Designing a nanobody against dihydrolipoyl dehydrogenase

The target was dihydrolipoyl dehydrogenase from Wenzhouxiangella sp.

Target sequence: MAERIAGQHGHVNFDTIPFVIYTSPEVAWVGRTEQQLKEQGVKYKAGSFPFLANGRARALGDTTGMVKFIADAETDEILGVHMVGPMVSELISEAVVAMEFKASSEDIARICHAHPSLSESTKEAALAVDKRTLNF

Starting nanobody, numbered sequentially along the chain: EVQLQESGGGLVQAGGSLRLSCAASGSSISDYTPGWYRQAPGKQREVVAVIESNGDTYYVDSVKGRFTISRDNAKNTVYLQMNSLKPEDTAVYYCNVLRFDDGFYYEWGKGTLVTVSS

Co-folded model of the target and the binder:
Amino acid sequence: MAERIAGQHGHVNFDTIPFVIYTSPEVAWVGRTEQQLKEQGVKYKAGSFPFLANGRARALGDTTGMVKFIADAETDEILGVHMVGPMVSELISEAVVAMEFKASSEDIARICHAHPSLSESTKEAALAVDKRTLNF
Amino acid sequence: EVQLQESGGGLVQAGGSLRLSCAASGSSISDYTPGWYRQAPGKQREVVAVIESNGDTYYVDSVKGRFTISRDNAKNTVYLQMNSLKPEDTAVYYCNVLRFDDGFYYEWGKGTLVTVSS
Repeated sequence: MAERIAGQHGHVNFDTIPFVIYTSPEVAWVGRTEQQLKEQGVKYKAGSFPFLANGRARALGDTTGMVKFIADAETDEILGVHMVGPMVSELISEAVVAMEFKASSEDIARICHAHPSLSESTKEAALAVDKRTLNF
Repeated sequence: EVQLQESGGGLVQAGGSLRLSCAASGSSISDYTPGWYRQAPGKQREVVAVIESNGDTYYVDSVKGRFTISRDNAKNTVYLQMNSLKPEDTAVYYCNVLRFDDGFYYEWGKGTLVTVSS
């Protein structure tokens, strides 16, 4: 997997450009989707965390949506991060930076995030990655 | 793409039970993260329950211990079992799904009315 990615025009499909839609709730993402990875034959794992379970989102009264992490099943490298919910246009940059440095989902999961904060959903989604086995 | 149809709403006495169903067509529900939402008259739509791909469930505090979200991927259906219903549970209940496929995909059902009388 890694050799194939490194030896092809994977860099032509730069996955670190974030996208934002300023709807209510906001939508933001970076990288690939599960469907894209399935079509490409990439083995992956995913984890997610809803803003319903986030203390700051509950305090703000805006608990719609979730954060989802997608990582390579073998290397744990982050392949995509997808968000819908409060202030996700601001939250997505953490994922962009992490992916620029080829971070793993475990790298994000181990980093202290401010408490209470919306970004704790990002941490929790990364933690959830090891709870899901994905197949094609 | 995916279409959602809720069913199972109706009039029920306080203390009663209902089971809502949300049948999906056009795509497999296994590719999505389903949730149930509700909207009471004059209020904003609120999340009720979410079930994650790993099976973890989350509930708004007012329904914990009374409501159970579940899914049956073989039947392409998500459920909300509502027990010990209260008048304040009266609302239109919507299911939704989230999937990121060529961007964001966020689909709502048409809603099913639940009325709980005292």

All structures and effects on binding described here were computed predictions, not measurements.

The first design changed glutamate 52 to tryptophan in the binder's CDR2 loop, where Glu52 had formed a hydrogen bond with target Ser48. With this change, affinity was predicted to decrease. The variant had no reliable pose, but a bulky indole may have fitted poorly while also giving up the hydrogen bond. The starting nanobody remained the working design.

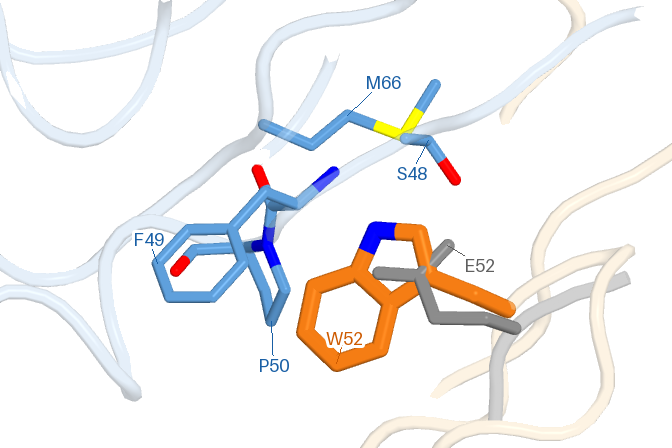
Glutamate 52 (gray) to tryptophan (orange), overlaid on the earlier pose, with target Ser48, Phe49, Pro50 and Met66 in blue. These views use one predicted model apiece and draw its polar contacts as dashes; a bond that most other predictions lack is treated as absent in the text.

The next design changed tyrosine 58 to glycine, also in CDR2. The tyrosine had rested against target Pro50 and Ala53. Swapped into the working design, glycine impaired predicted binding and was dropped. Its placement was uncertain, though removing the ring probably left that nonpolar patch uncovered.

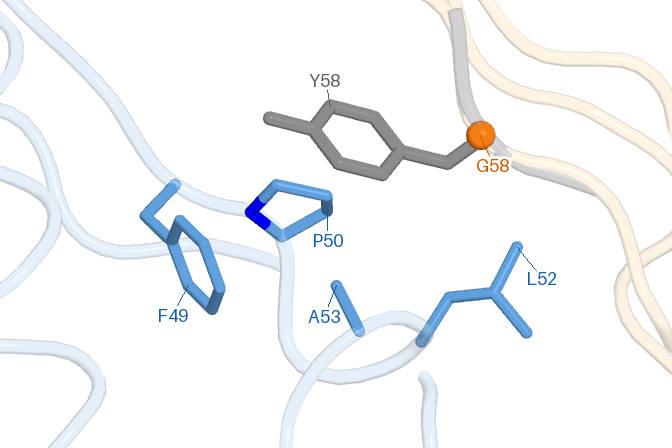
Tyrosine 58 to glycine, overlaid on the earlier pose beside target Phe49, Pro50, Leu52 and Ala53.

Changing tyrosine 58 to glutamine replaced the same ring with a polar amide. This variant was expected to bind worse and was set aside. No dependable contacts emerged, but an amide was presumably a poor substitute for a broad ring lying against proline.

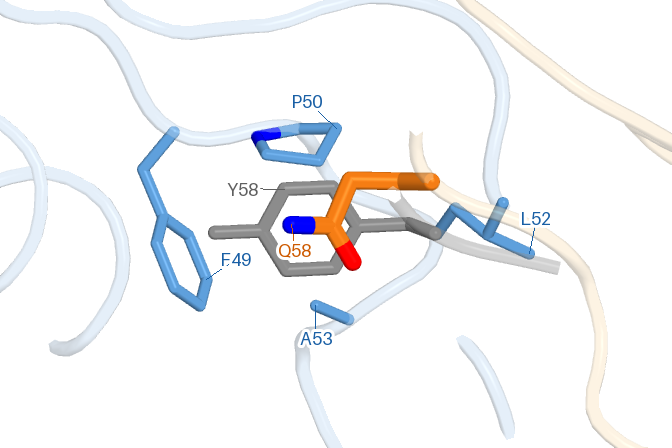
Tyrosine 58 to glutamine, with target Phe49, Pro50, Leu52 and Ala53.

In CDR3, leucine 98 to tryptophan enlarged a side chain that had touched Met66 and Val84 on the target's strands. In the modelled complex, the variant bound about as favorably as the working design, so leucine stayed. The pose was too uncertain to explain why the extra bulk made little difference.

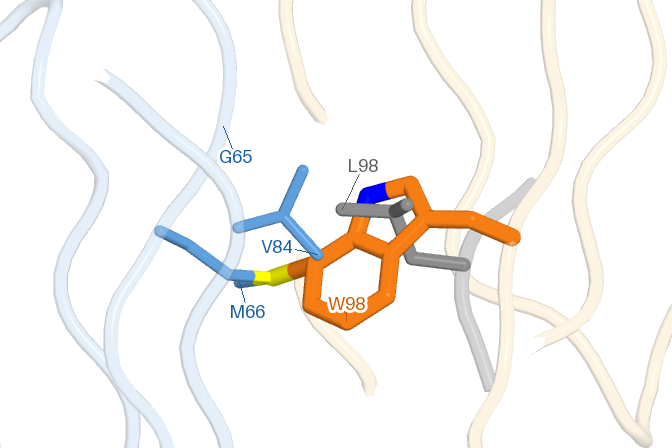
Leucine 98 to tryptophan, with target Gly65, Met66 and Val84.

Aspartate 56 to tyrosine altered a CDR2 residue that had no consistent contact with the target. With tyrosine built in, the nanobody was predicted to be a looser partner, and aspartate was kept. There was no trustworthy pose to account for the loss.

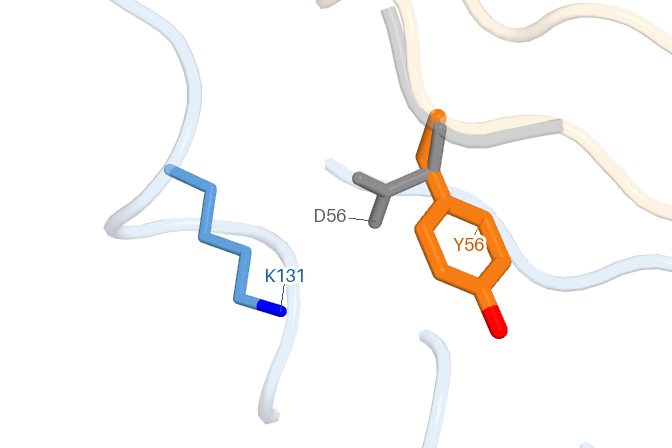
Aspartate 56 to tyrosine, overlaid on the earlier pose near target Lys131.

Glutamate 52 to tyrosine exchanged the carboxylate that bonded to target Ser48 for a phenol. Predicted affinity fell, and the change was discarded. The new contacts could not be assigned. Although tyrosine can form hydrogen bonds, its rigid ring may not have suited the space.

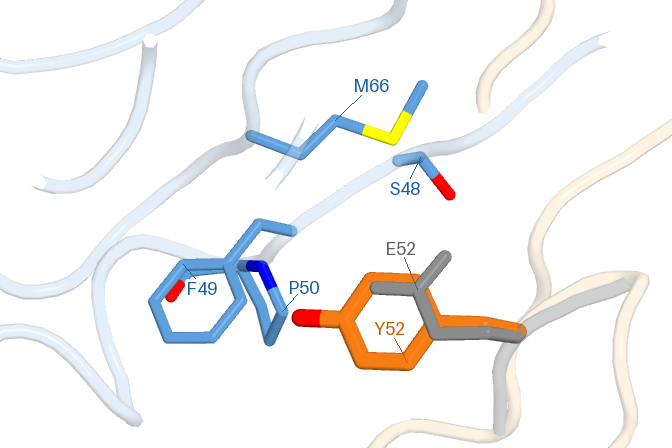
Glutamate 52 to tyrosine, overlaid on the earlier pose beside target Ser48, Phe49, Pro50 and Met66.

The next design changed asparagine 54 to threonine, at a CDR2 position with no lasting target contact. Placed in the working design, threonine left predicted binding about the same and was not adopted. Binder Thr54 touched target Arg132, and binder Val47 gained a contact with target Thr63, but these additions apparently contributed little.

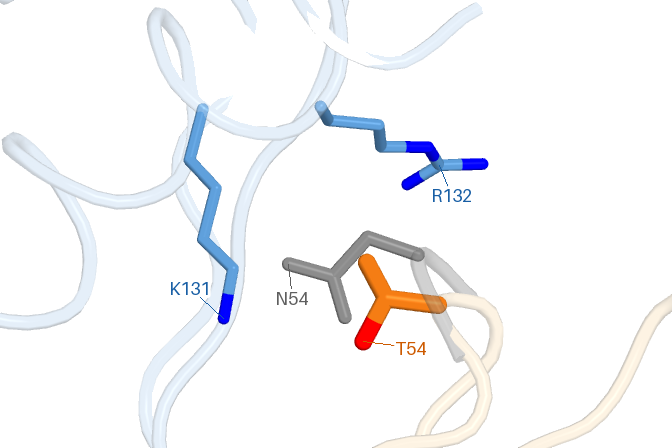
Asparagine 54 to threonine, with target Lys131 and Arg132.

Tyrosine 58 to lysine put a flexible, positive side chain where the ring had met target Pro50 and Ala53. This variant was computed to bind worse than the working design and was not kept. The geometry was unresolved, but a thin, charged chain probably covered this patch poorly.

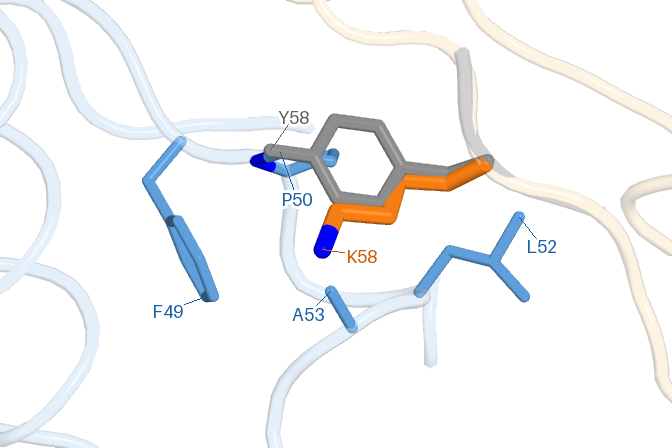
Tyrosine 58 to lysine, overlaid on the earlier pose beside target Phe49, Pro50, Leu52 and Ala53.

Glutamate 52 to phenylalanine replaced the partner of target Ser48 with a wholly nonpolar ring. The modelled variant bound less favorably than the working design and was dropped. It found no convincing pose, though the agreement with tryptophan and tyrosine suggested that aromatic shape was the difficulty.

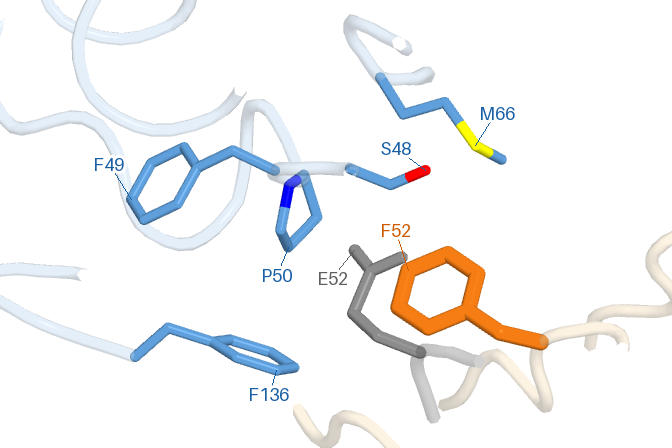
Glutamate 52 to phenylalanine, with target Ser48, Phe49, Pro50, Met66 and Phe136.

Tyrosine 58 to arginine offered target Pro50 and Ala53 a guanidinium group in place of the ring. This made the nanobody a looser predicted partner, so tyrosine stayed. The contacts were unclear, but a flat, charged group seemingly could not stand in for an aromatic one.

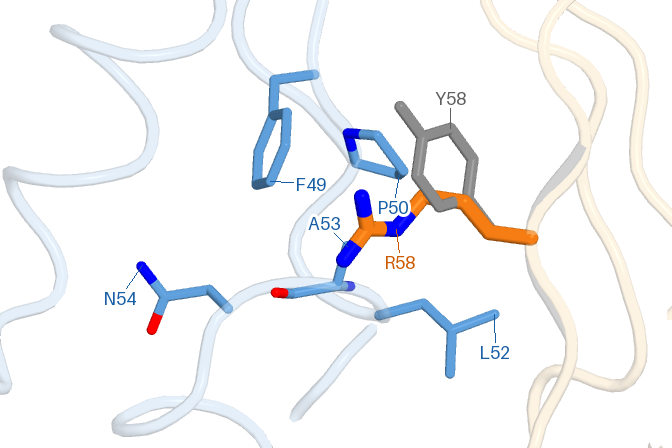
Tyrosine 58 to arginine, overlaid on the earlier pose beside target Phe49, Pro50, Leu52, Ala53 and Asn54.

In CDR3, phenylalanine 100 to isoleucine reshaped a side chain lying against target Met66, Lys68, His82 and Val84. With this change, affinity was predicted to increase, and the variant became the working design. Binder Ile100 kept those neighbors and also reached target Met83. The smaller, branched side chain probably sat more snugly against the strands.

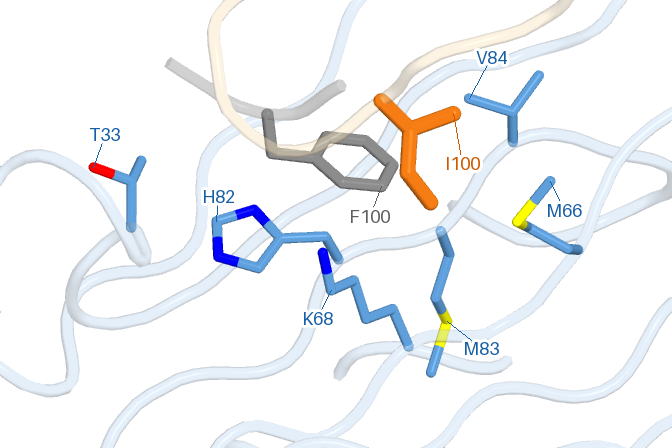
Phenylalanine 100 to isoleucine, with target Thr33, Met66, Lys68, His82, Met83 and Val84.

Glutamate 52 to arginine reversed the charge of the residue bonded to target Ser48. Swapped into the new working design, it severely impaired predicted binding and was rejected. No reliable arrangement emerged, so its length, its charge or both could have been responsible.

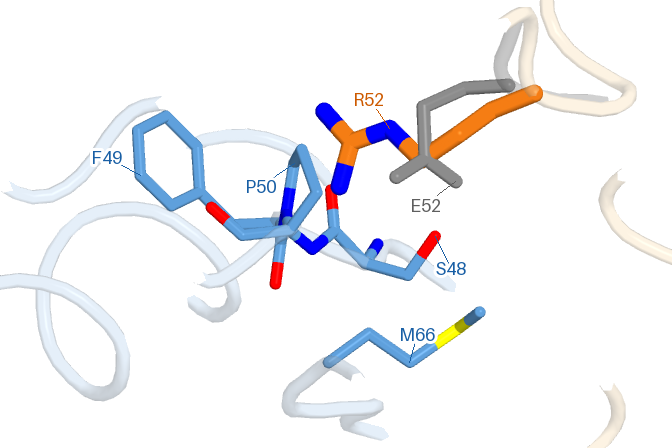
Glutamate 52 to arginine, overlaid on the earlier pose beside target Ser48, Phe49, Pro50 and Met66.

Tyrosine 58 to glycine was then tried alongside binder Ile100. In this working design, the ring touched target Phe49 and Leu52 as well as Pro50 and Ala53. The variant was expected to bind far worse, and tyrosine was retained. Its pose was uncertain, but the large loss plausibly reflected the broader surface the ring had covered.

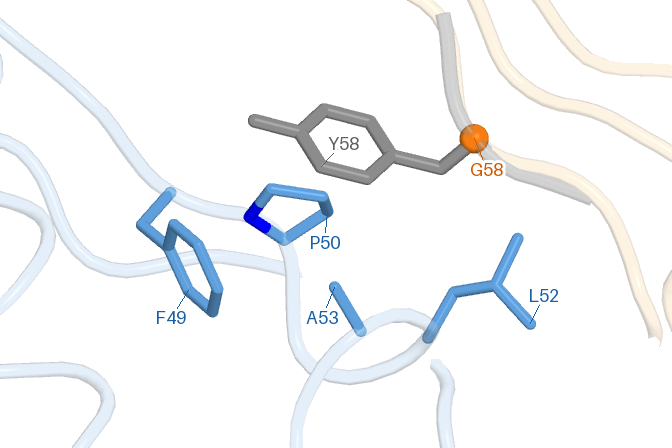
Tyrosine 58 to glycine, overlaid on the earlier pose with target Phe49, Pro50, Leu52 and Ala53.

Tyrosine 59 to histidine changed the adjacent CDR2 residue, which had only grazed target Leu52 and Arg58. In the modelled complex, the variant bound about as favorably as the working design and was not carried forward. Binder His59 merely brushed target Leu52, suggesting a peripheral position.

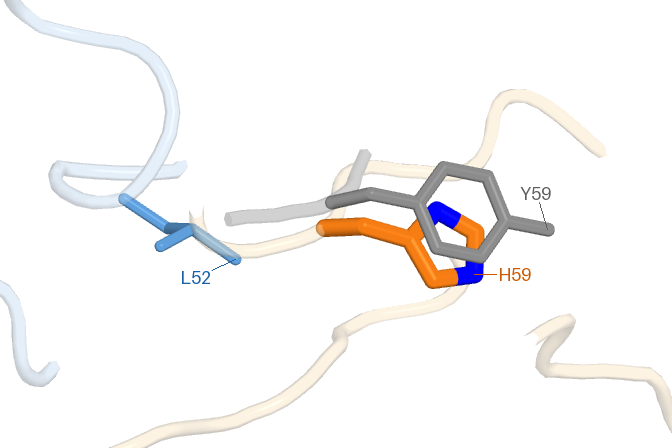
Tyrosine 59 to histidine, with target Leu52.

Aspartate 101 to glycine removed a CDR3 side chain that had touched target His82 and Lys68, formed a salt bridge with that lysine, and sat near the negative target Glu34. With glycine built in, the nanobody was predicted to be a far tighter partner, and it became the working design. The backbone of binder Gly101 formed a hydrogen bond with that of target Glu34, while binder Asp102 gained one to the backbone of target Gln35. Relief of charge repulsion and a closer approach of the loop probably outweighed the lost salt bridge.

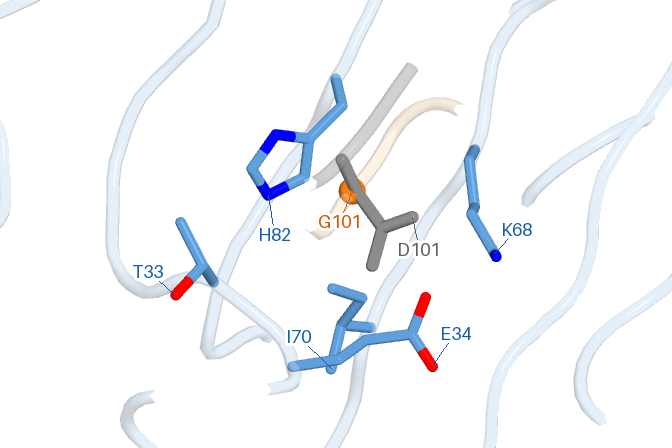
Aspartate 101 to glycine, with target Thr33, Glu34, Lys68, Ile70 and His82.

Glutamate 52 to methionine traded the hydrogen bond to target Ser48 for a flexible, nonpolar side chain. Predicted affinity rose, and the change was kept. Binder Met52 lay against target Ser48, Phe49 and Pro50, and binder Phe104 gained contact with target His82. Methionine probably followed this surface better than rigid rings or charged arginine could, although those had been tried in earlier working designs.

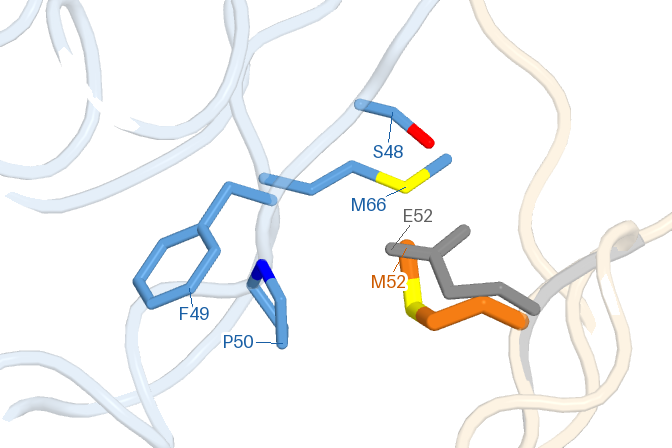
Glutamate 52 to methionine, with target Ser48, Phe49, Pro50 and Met66.

The best design overall combined phenylalanine 100 to isoleucine, aspartate 101 to glycine and glutamate 52 to methionine. It was predicted to bind far better than the starting nanobody, with a confidently modelled interface.

Its sequence: EVQLQESGGGLVQAGGSLRLSCAASGSSISDYTPGWYRQAPGKQREVVAVIMSNGDTYYVDSVKGRFTISRDNAKNTVYLQMNSLKPEDTAVYYCNVLRIGDGFYYEWGKGTLVTVSS

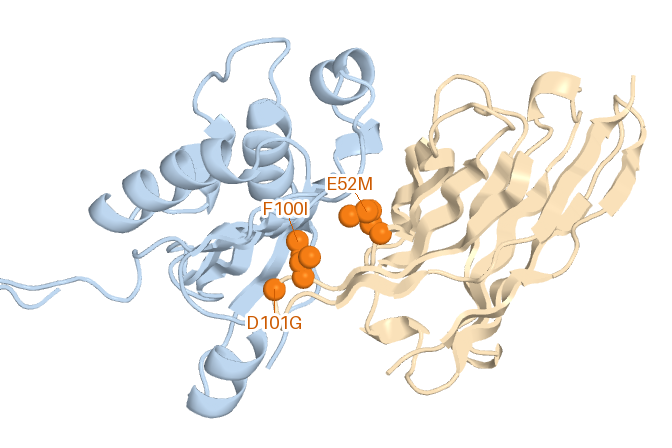
The whole final complex, with the target pale blue, the binder pale orange and the changed side chains as orange spheres.

The predictions favored a binder that covered the target's nonpolar surfaces with side chains of suitable shape. In CDR2, that meant aromatic Tyr58 over target Phe49, Pro50, Leu52 and Ala53, and flexible Met52 along target Ser48 to Pro50. In CDR3, it meant branched Ile100 against target Met66, Lys68, His82 and Val84, followed by Gly101 and Asp102 bonding to the backbone of target Glu34 and Gln35. Binder Thr33, Val47, Val50, Leu98 and Phe104 supplied further packing, though only Leu98 among them was varied.

The predictions argued against aromatic rings or arginine at binder position 52, glycine, glutamine or positive side chains at 58, tyrosine at 56, and aspartate at 101 beside target Glu34. The changes tried at binder positions 54, 59 and 98 offered no predicted benefit.